Designing a nanobody against an Lrp/AsnC ligand binding domain

The target is an Lrp/AsnC ligand binding domain-containing protein from Actinoallomurus.

Target sequence: MATVSTKSDRTTVIEALVRIRMADQVPPEPFETWLRDRPAVRGVWSLSGDCDYEIRLTTASLDELTAELRALRHQGVEQTNTCLLLREIF

Starting nanobody, numbered sequentially along the chain: EVQLVESGGGLVQPGGSLRLSCTASGMISDINGMGWYRQAPGNQRELAATIYGGGLKVYADSVKGRFTISRDKNTVYLQMNSLKPEDTAVYYCHLMAEGTDNGAVRYWGQGTQVTVSS

Computed backbone of the complex, before any changes:
């Protein structure tokens, strides 16, 4: 499984990309406003195709990442697909 | 196993009111959302209302202002006021429960008939 490290910190910084499909008829504006207020959310992109958004999350732990994913689903997200960022190549 | 028990349907005159309820029981990890879809004869099943765990309520345009959804733990309620013949349908309770990493598991009730007829 992926290894995540920080230079001088005993805690691990976890970065993830989460593909999101919204549940039926959930309005975009309240959801996007809610996202803006989340400190863990570092980027939000609206997508073409069969998913609605990709978001970038930065959390201090896997437990915190799990909590953010649950929070998303409580805001009208139907499905998430999560990938951890292992290392930046370029 | 999850079970959904619906009640409150029936026959009502136009302008009348009905209150649907639905209780989820069984092994439910976390409720992401609960609500109702409805299906009239010859039509596709469509959303009527859903309430999500964070408090967000979503209504179909056709019912806004007339229907009110609320939830108390594992029970969801739909107050339907100012009913119209167009509201005649089978109303299906749905539950979105926390499932695998990729999404919610969706469960459906057996449906309860609502008939609005003069």
């Amino acid at each position: 499984m992926a290894t995540v490290s920080t230079k001088s910190d005993r805690t691990t910084v976890i970065e993830a990309l989460v593909r999101i499909r919204m549940a039926d008829q959930v309005p975009p504006e309240p959801f996007e406003t809610w996202l803006r207020d989340r400190p863990a959310v570092r980027g939000v992109w609206s997508l073409s195709g069969d998913c609605d958004y990709e978001i970038r999350l930065t959390t201090a732990s896997l437990d915190e990442l799990t909590a953010e994913l649950r929070a998303l689903r409580h805001q009208g997200v139907e499905q998430t697909n999560t990938c951890l960022l292992l290392r930046e190549i370029f | 196993e999850v079970q959904l028990v619906e009640s409150g349907g029936g026959l009502v005159q136009p302008g009348g009111s009905l209150r649907l309820s639905c209780t989820a029981s069984g092994m439910i990890s976390d409720i992401n959302g609960m609500g109702w879809y409805r299906q009239a004869p010859g039509n596709q099943r469509e959303l009527a209302a859903t309430i999500y765990g964070g408090g967000l309520k979503v209504y179909a345009d056709s019912v806004k202002g007339r229907f009110t959804i609320s939830r108390d733990k594992n029970t969801v309620y739909l107050q339907m006021n100012s009913l119209k013949p167009e509201d005649t349908a089978v109303y299906y309770c749905h539950l979105m429960a926390e499932g695998t990493d990729n999404g919610a598991v969706r469960y459906w009730g057996q449906g309860t008939q609502v008939t609005v007829s003069s």

All structures and binding effects described here are computed predictions rather than measurements.

The first variant combines I31->H in CDR1 with Y52->V in CDR2. In the starting design, I31 only grazes the target's H74, while Y52 rests against target loop residues A23, V26 and G76. This variant is predicted to bind far less tightly than the starting design, which remains the running best. No reliable bound arrangement emerges. Valine may be too short to fill the space of the aromatic ring, although the effects of the two edits cannot be separated.

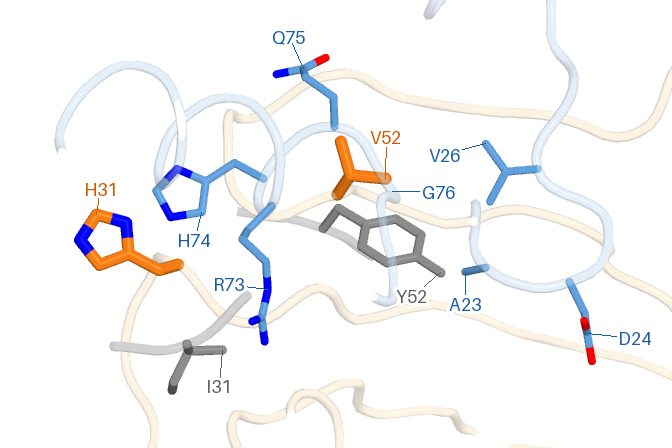
Y52->V and I31->H near target A23, V26, H74 and G76, with old side chains in gray, new ones in orange and target residues in blue. Here and below, any dashes link polar atoms that lie close in one sampled model; the description keeps to bonds found in a majority of the models.

Consider Y52->H alone, which puts a smaller ring where tyrosine meets the target's A23, V26 and G76. It leaves predicted binding about the same and is not kept. Histidine still lies against V26 and G76 but gives up A23, and some CDR3 contacts rearrange. A flat ring covering V26 and G76 seems to supply most of what this position needs.

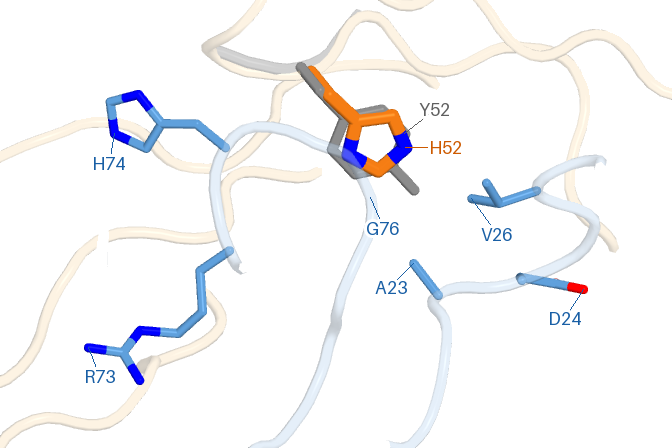
Y52->H beside target A23, V26 and G76.

The binder's T100, in CDR3, has no lasting contact with the target. With T100->E, affinity is expected to increase, and this variant becomes the running best. The glutamate makes no lasting contact either. Elsewhere, binder L47 gains contact with target D24, and binder A104 loses its backbone hydrogen bond to target E78. These shifts do not explain the gain, which might arise from longer-range electrostatics or from a change in the loop's preferred shape.

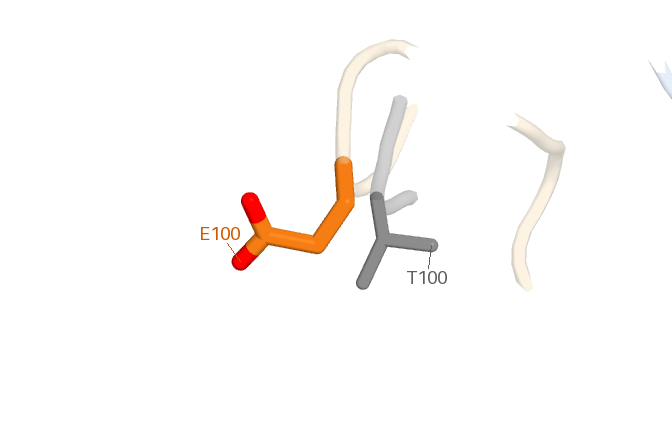
T100->E, with no target residue near enough to be drawn.

The edits I31->S and G53->L replace two residues that each just brush the target's H74. The resulting variant is predicted to bind much less tightly than the running best and is set aside. S31 still brushes H74, L53 now presses against it, and binder D30 gains a salt bridge to target R70. Added contacts are thus no guarantee of improvement. One possibility is that the CDR2 turn needs a backbone shape that glycine adopts easily, though the loss of isoleucine may also matter.

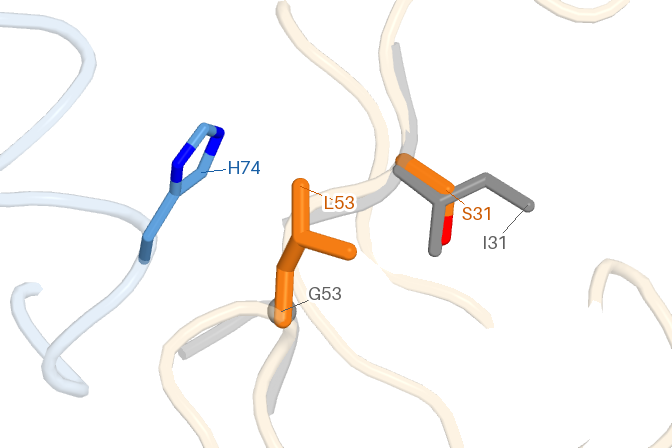
G53->L and I31->S beside target H74.

Consider G103->K, at a CDR3 glycine in faint contact with the target's R73, E78 and T80. It worsens predicted binding, so the running best stands. The lysine finds no steady partner, even as binder D30 picks up contact with target R70. With the surrounding loop as it is, the edit probably sacrifices glycine's flexibility and brings a positive charge toward target arginines without earning a contact in return.

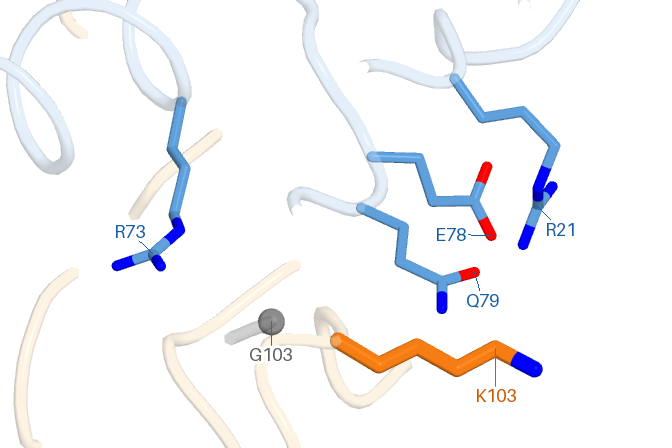
G103->K near target R21, R73, E78 and Q79.

The next variant returns to the binder residues that skim the target's H74. With I31->N and G53->K together, affinity is expected to decrease, and neither edit is retained. N31 loses touch with the target, K53 leans on H74, and binder L56 reaches target P30. A charged side chain at position 53, like a hydrophobic one, accompanies a loss. This fits a preference for glycine, but position 31 again changes at the same time.

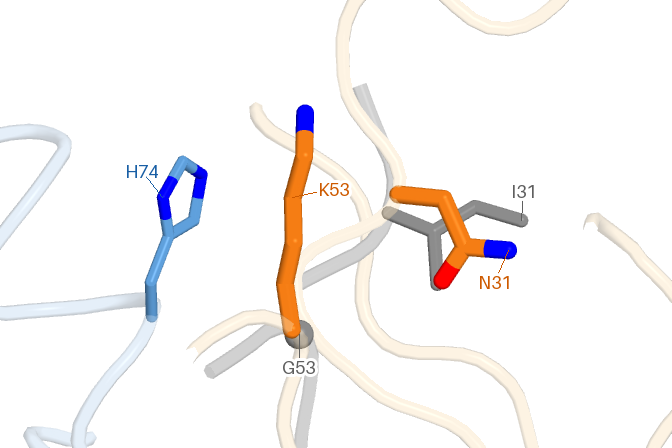
G53->K and I31->N beside target H74.

D30->F removes a side chain from a position that hydrogen bonds to the target's H74, and the accompanying Y52->T removes the ring lying on target A23, V26 and G76. This variant is predicted to bind far more weakly than the running best and is dropped. It cannot be placed on the target with any certainty. Either edit could be responsible, but the result resembles that of the valine variant, suggesting that a short, branched side chain is a poor substitute for a ring at position 52.

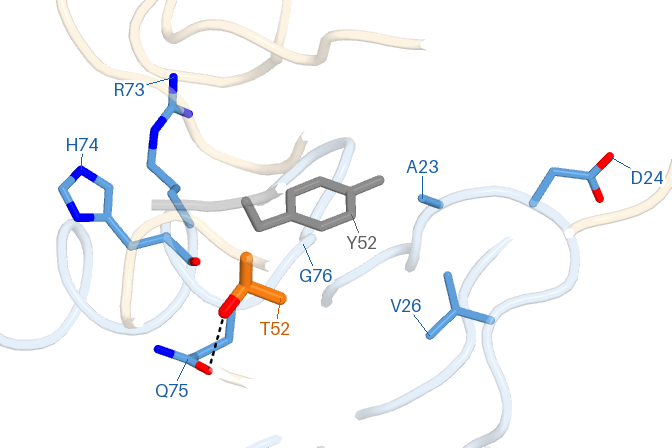
Y52->T near target A23, V26, H74 and G76.

Consider N32->L, in CDR1, where asparagine sits against R73 and H74 of a target helix. The edit leaves modelled binding essentially unchanged, and the running best keeps its asparagine. Leucine covers the same residues. Around it, binder D30 forms a salt bridge to target R70 and binder L56 meets target P30, while binder L47 leaves target D24. Because leucine is similar in shape but nonpolar, the position appears to depend more on fit than on the amide group.

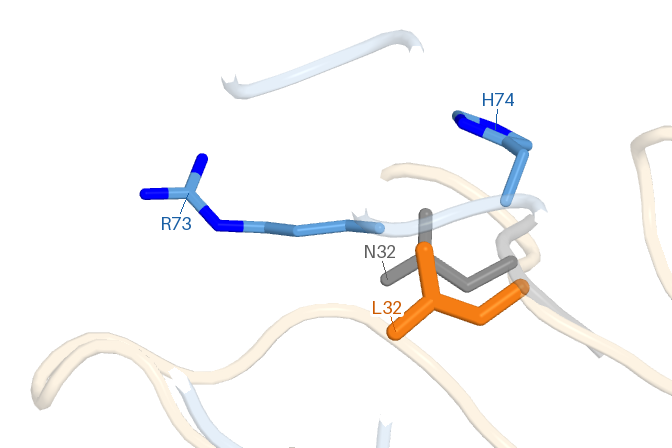
N32->L beside target R73 and H74.

The edits D30->E and N32->D act on the same stretch of helix, where D30 hydrogen bonds to target H74 and N32 lies against target R73 and H74. With both in place, computed affinity falls, and they are discarded. E30 keeps the hydrogen bond and lies along R70 and H74, while D32 adds a salt bridge to R73 and a hydrogen bond to H74. These contacts look favorable and do not account for the loss. Perhaps stripping water from neighboring carboxylates costs more than their pairing repays.

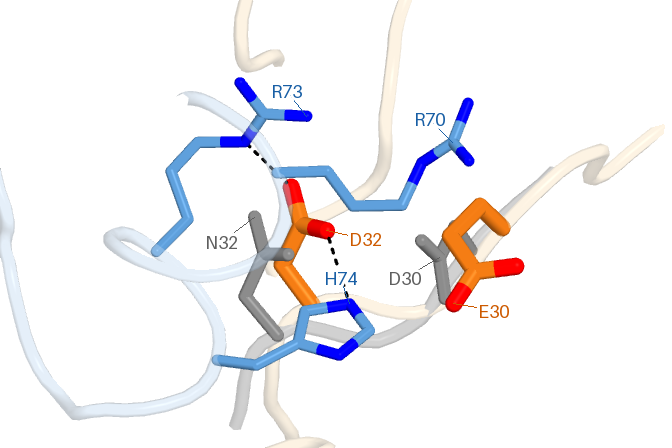
N32->D and D30->E near target R70, R73 and H74.

G54->F alters a CDR2 glycine whose backbone hydrogen bonds to that of target H74, and R106->N alters a CDR3 arginine that forms a salt bridge with target E78. The variant carrying both is predicted to bind far less tightly than the running best and goes no further. It yields no trustworthy model of the complex. A bulky ring could disrupt the close backbone approach, and the missing charge pair could add to the damage.

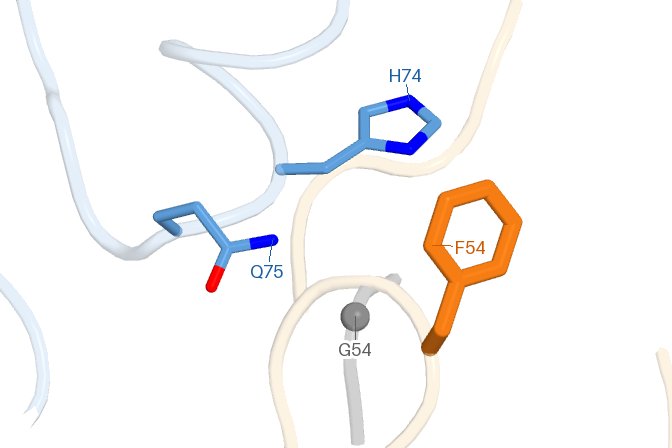
G54->F beside target H74 and Q75.

Consider N32->S together with Y59->V, where N32 rests on the target's R73 and H74 and Y59, in CDR2, scarcely reaches target Q25. The pair makes little difference to predicted binding and is not adopted. Serine maintains the helix contacts, valine makes no steady contact, and binder D30 engages target R70 and H74 more fully. Position 32 again seems tolerant, and Y59 probably contributes little to the interface.

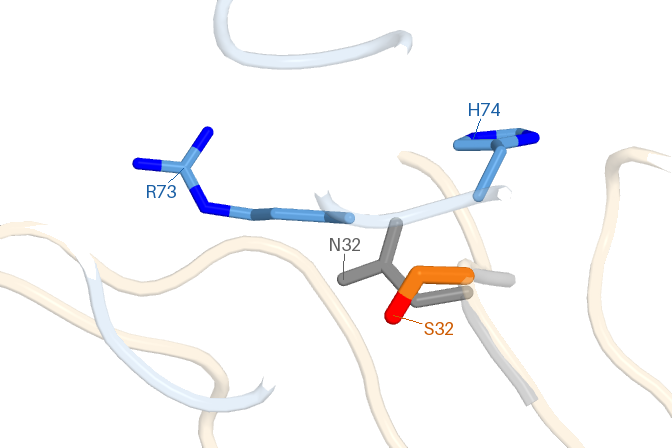
N32->S beside target R73 and H74.

The binder's D30 hydrogen bonds to target H74, which binder G53 touches only lightly. With D30->N and G53->N, affinity is expected to drop sharply, so the running best is unchanged. N30 loses the hydrogen bond and merely grazes target R70. N53 settles against H74, and binder Y52 loses target A23. Removing the negative charge beside a basic helix may hurt, and so may replacing G53, which has accompanied a loss each time.

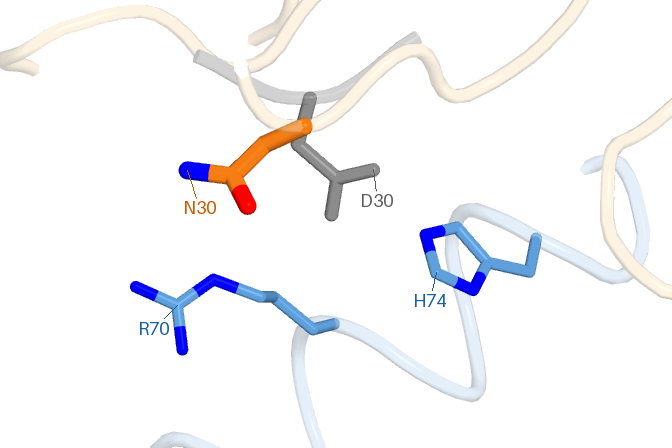
D30->N near target R70 and H74.

N32->L, at the residue lying against target R73 and H74, is now paired with R106->H, which replaces the salt bridge partner of target E78. This variant is predicted to bind more tightly than the running best and takes its place, adding both edits to T100->E. L32 preserves the helix contacts, while H106 both hydrogen bonds to E78 and lies against it. The backbone of binder D101 also gains a hydrogen bond to target Q79. Since N32->L alone makes little difference on the same background, the gain points to R106->H, at least in the company of leucine. A compact ring may fit against the target strand better than a long, flexible arginine.

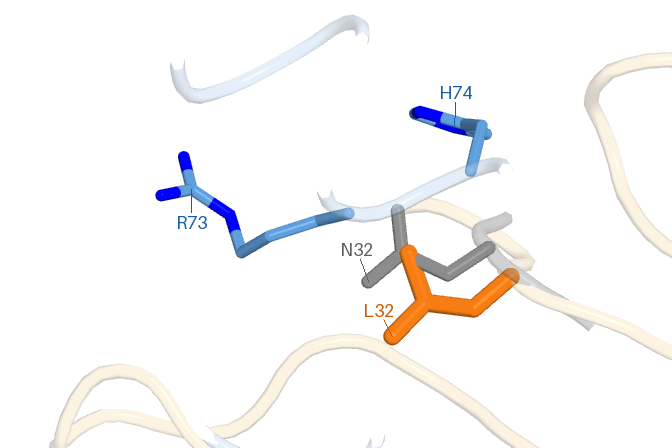
N32->L against target R73 and H74.

Consider G54->L with G103->S. G54 makes a backbone hydrogen bond to target H74, and G103 now skims target E78 and Q79. The combination worsens predicted binding and is left behind. L54 has no stable contact, so the backbone bond is gone. S103 touches Q79 and hydrogen bonds to it, but binder D101 and N102 lose their backbone bonds to that residue. The serine appears to trade one attachment for another, while nothing replaces the link lost at position 54.

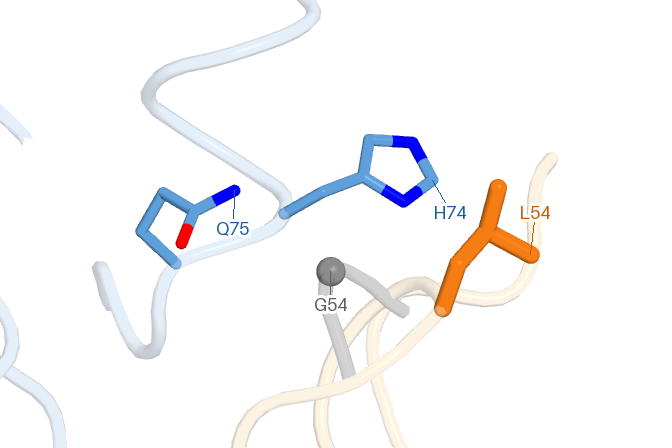
G54->L beside target H74 and Q75.

The same glycines, one bonded to the backbone of target H74 and the other close to target E78 and Q79, next receive G54->D and G103->S. In this event, affinity is expected to decrease greatly, and the running best stays. The binder shifts on the target, leaving D54 in only slight contact with H74 and Q75, while S103 again bonds to Q79. As the serine is common to both variants, aspartate seems even less suitable than leucine at position 54, perhaps because it brings an unpaired charge into a tight space.

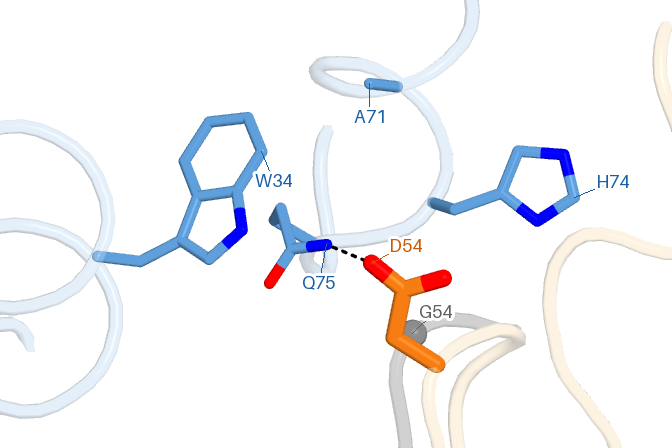
G54->D near target W34, A71, H74 and Q75.

G54->T changes only the glycine that pairs with the backbone of target H74. This variant is predicted to bind less tightly than the running best and is not kept. Threonine lies against target H74 and Q75 and hydrogen bonds to both, reaching H74 through that residue's backbone. Even a side chain with good partners therefore fares worse than glycine. The likely explanation is that this turn needs backbone angles, or a closeness of approach, that larger residues achieve only with strain.

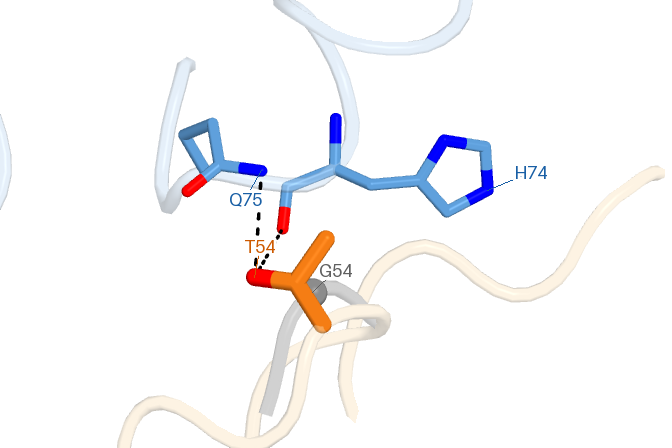
G54->T beside target H74 and Q75.

Consider M96->N, at the base of CDR3, where methionine spans the target's A23 and E78. It weakens modelled binding, and methionine stays. Asparagine hardly reaches E78 and no longer touches A23, which also loses contact with binder Y52. The long, nonpolar methionine probably fills a space between the target's loop and strand that a short, polar side chain leaves open.

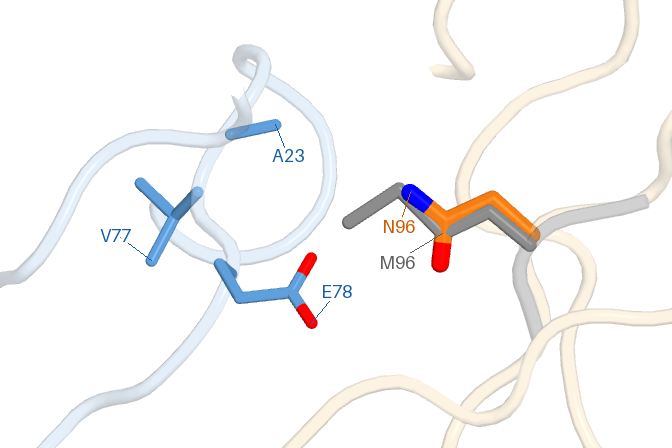
M96->N near target A23, V77 and E78.

The binder's N102 makes backbone hydrogen bonds to target Q79 and T80, while its neighbor G103 lightly touches target E78 and Q79. With N102->G and G103->K together, affinity is expected to increase, and the variant becomes the running best. G102 retains the backbone pairing with T80, and K103 lies along Q79, although it sits near the like charge of target R21 and binder D101 loses its bond to Q79. The same lysine finds no partner in the earlier G103->K variant. Moving the glycine back by one position may give the loop the freedom to seat it, but N102->G is never tried alone and the background now includes L32 and H106.

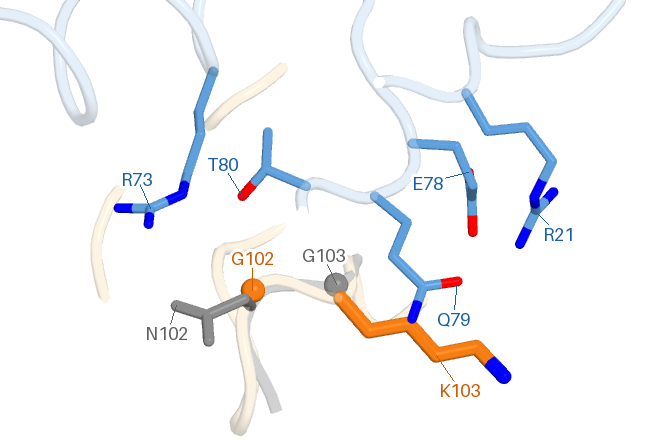
N102->G and G103->K near target R21, E78, Q79 and T80.

The best design overall carries N32->L, T100->E, N102->G, G103->K and R106->H. It is predicted to bind far better than the starting nanobody, and its interface is modelled with confidence.

Final sequence: EVQLVESGGGLVQPGGSLRLSCTASGMISDILGMGWYRQAPGNQRELAATIYGGGLKVYADSVKGRFTISRDKNTVYLQMNSLKPEDTAVYYCHLMAEGEDGKAVHYWGQGTQVTVSS

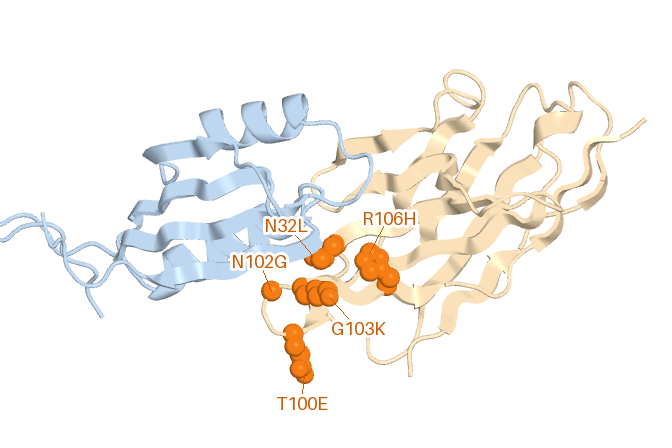
The whole final complex, with the target in pale blue, the binder in pale orange and the side chains that differ from the start as orange spheres.

The predictions favor a binder that engages a helix, a loop patch and a strand of this target together. At the helix, they favor acidic binder residues D30 and E98 opposite target R70 and R73, with D30 also bonding to target H74. Binder position 32 accepts a modest, uncharged side chain such as leucine, asparagine or serine. Glycines at binder positions 53 and 54 let the backbone pair with that of H74, and the evidence for keeping glycine is firmest at 54.

At the loop patch, the favored arrangement is a ring at binder position 52 over target V26 and G76, and a long, nonpolar M96 against target A23, flanked by binder L47 on target Q25 and binder L56 on target P30. Along the strand, the backbones of binder G102 and A104 pair with target T80 and E78, with K103 against target Q79 and H106 against E78. Glutamate is favored over threonine at binder position 100 despite having no steady contact.

The predictions argue against side chains at position 54 and a short, polar residue at 96. Less directly, because these edits come in pairs, they also argue against replacing G53, putting a small branched residue at 52, removing the charge at 30, or combining E30 with D32. Lysine at 103 is favored only in the variant with glycine beside it. Throughout, preserving a close backbone fit appears to matter more than accumulating side-chain contacts.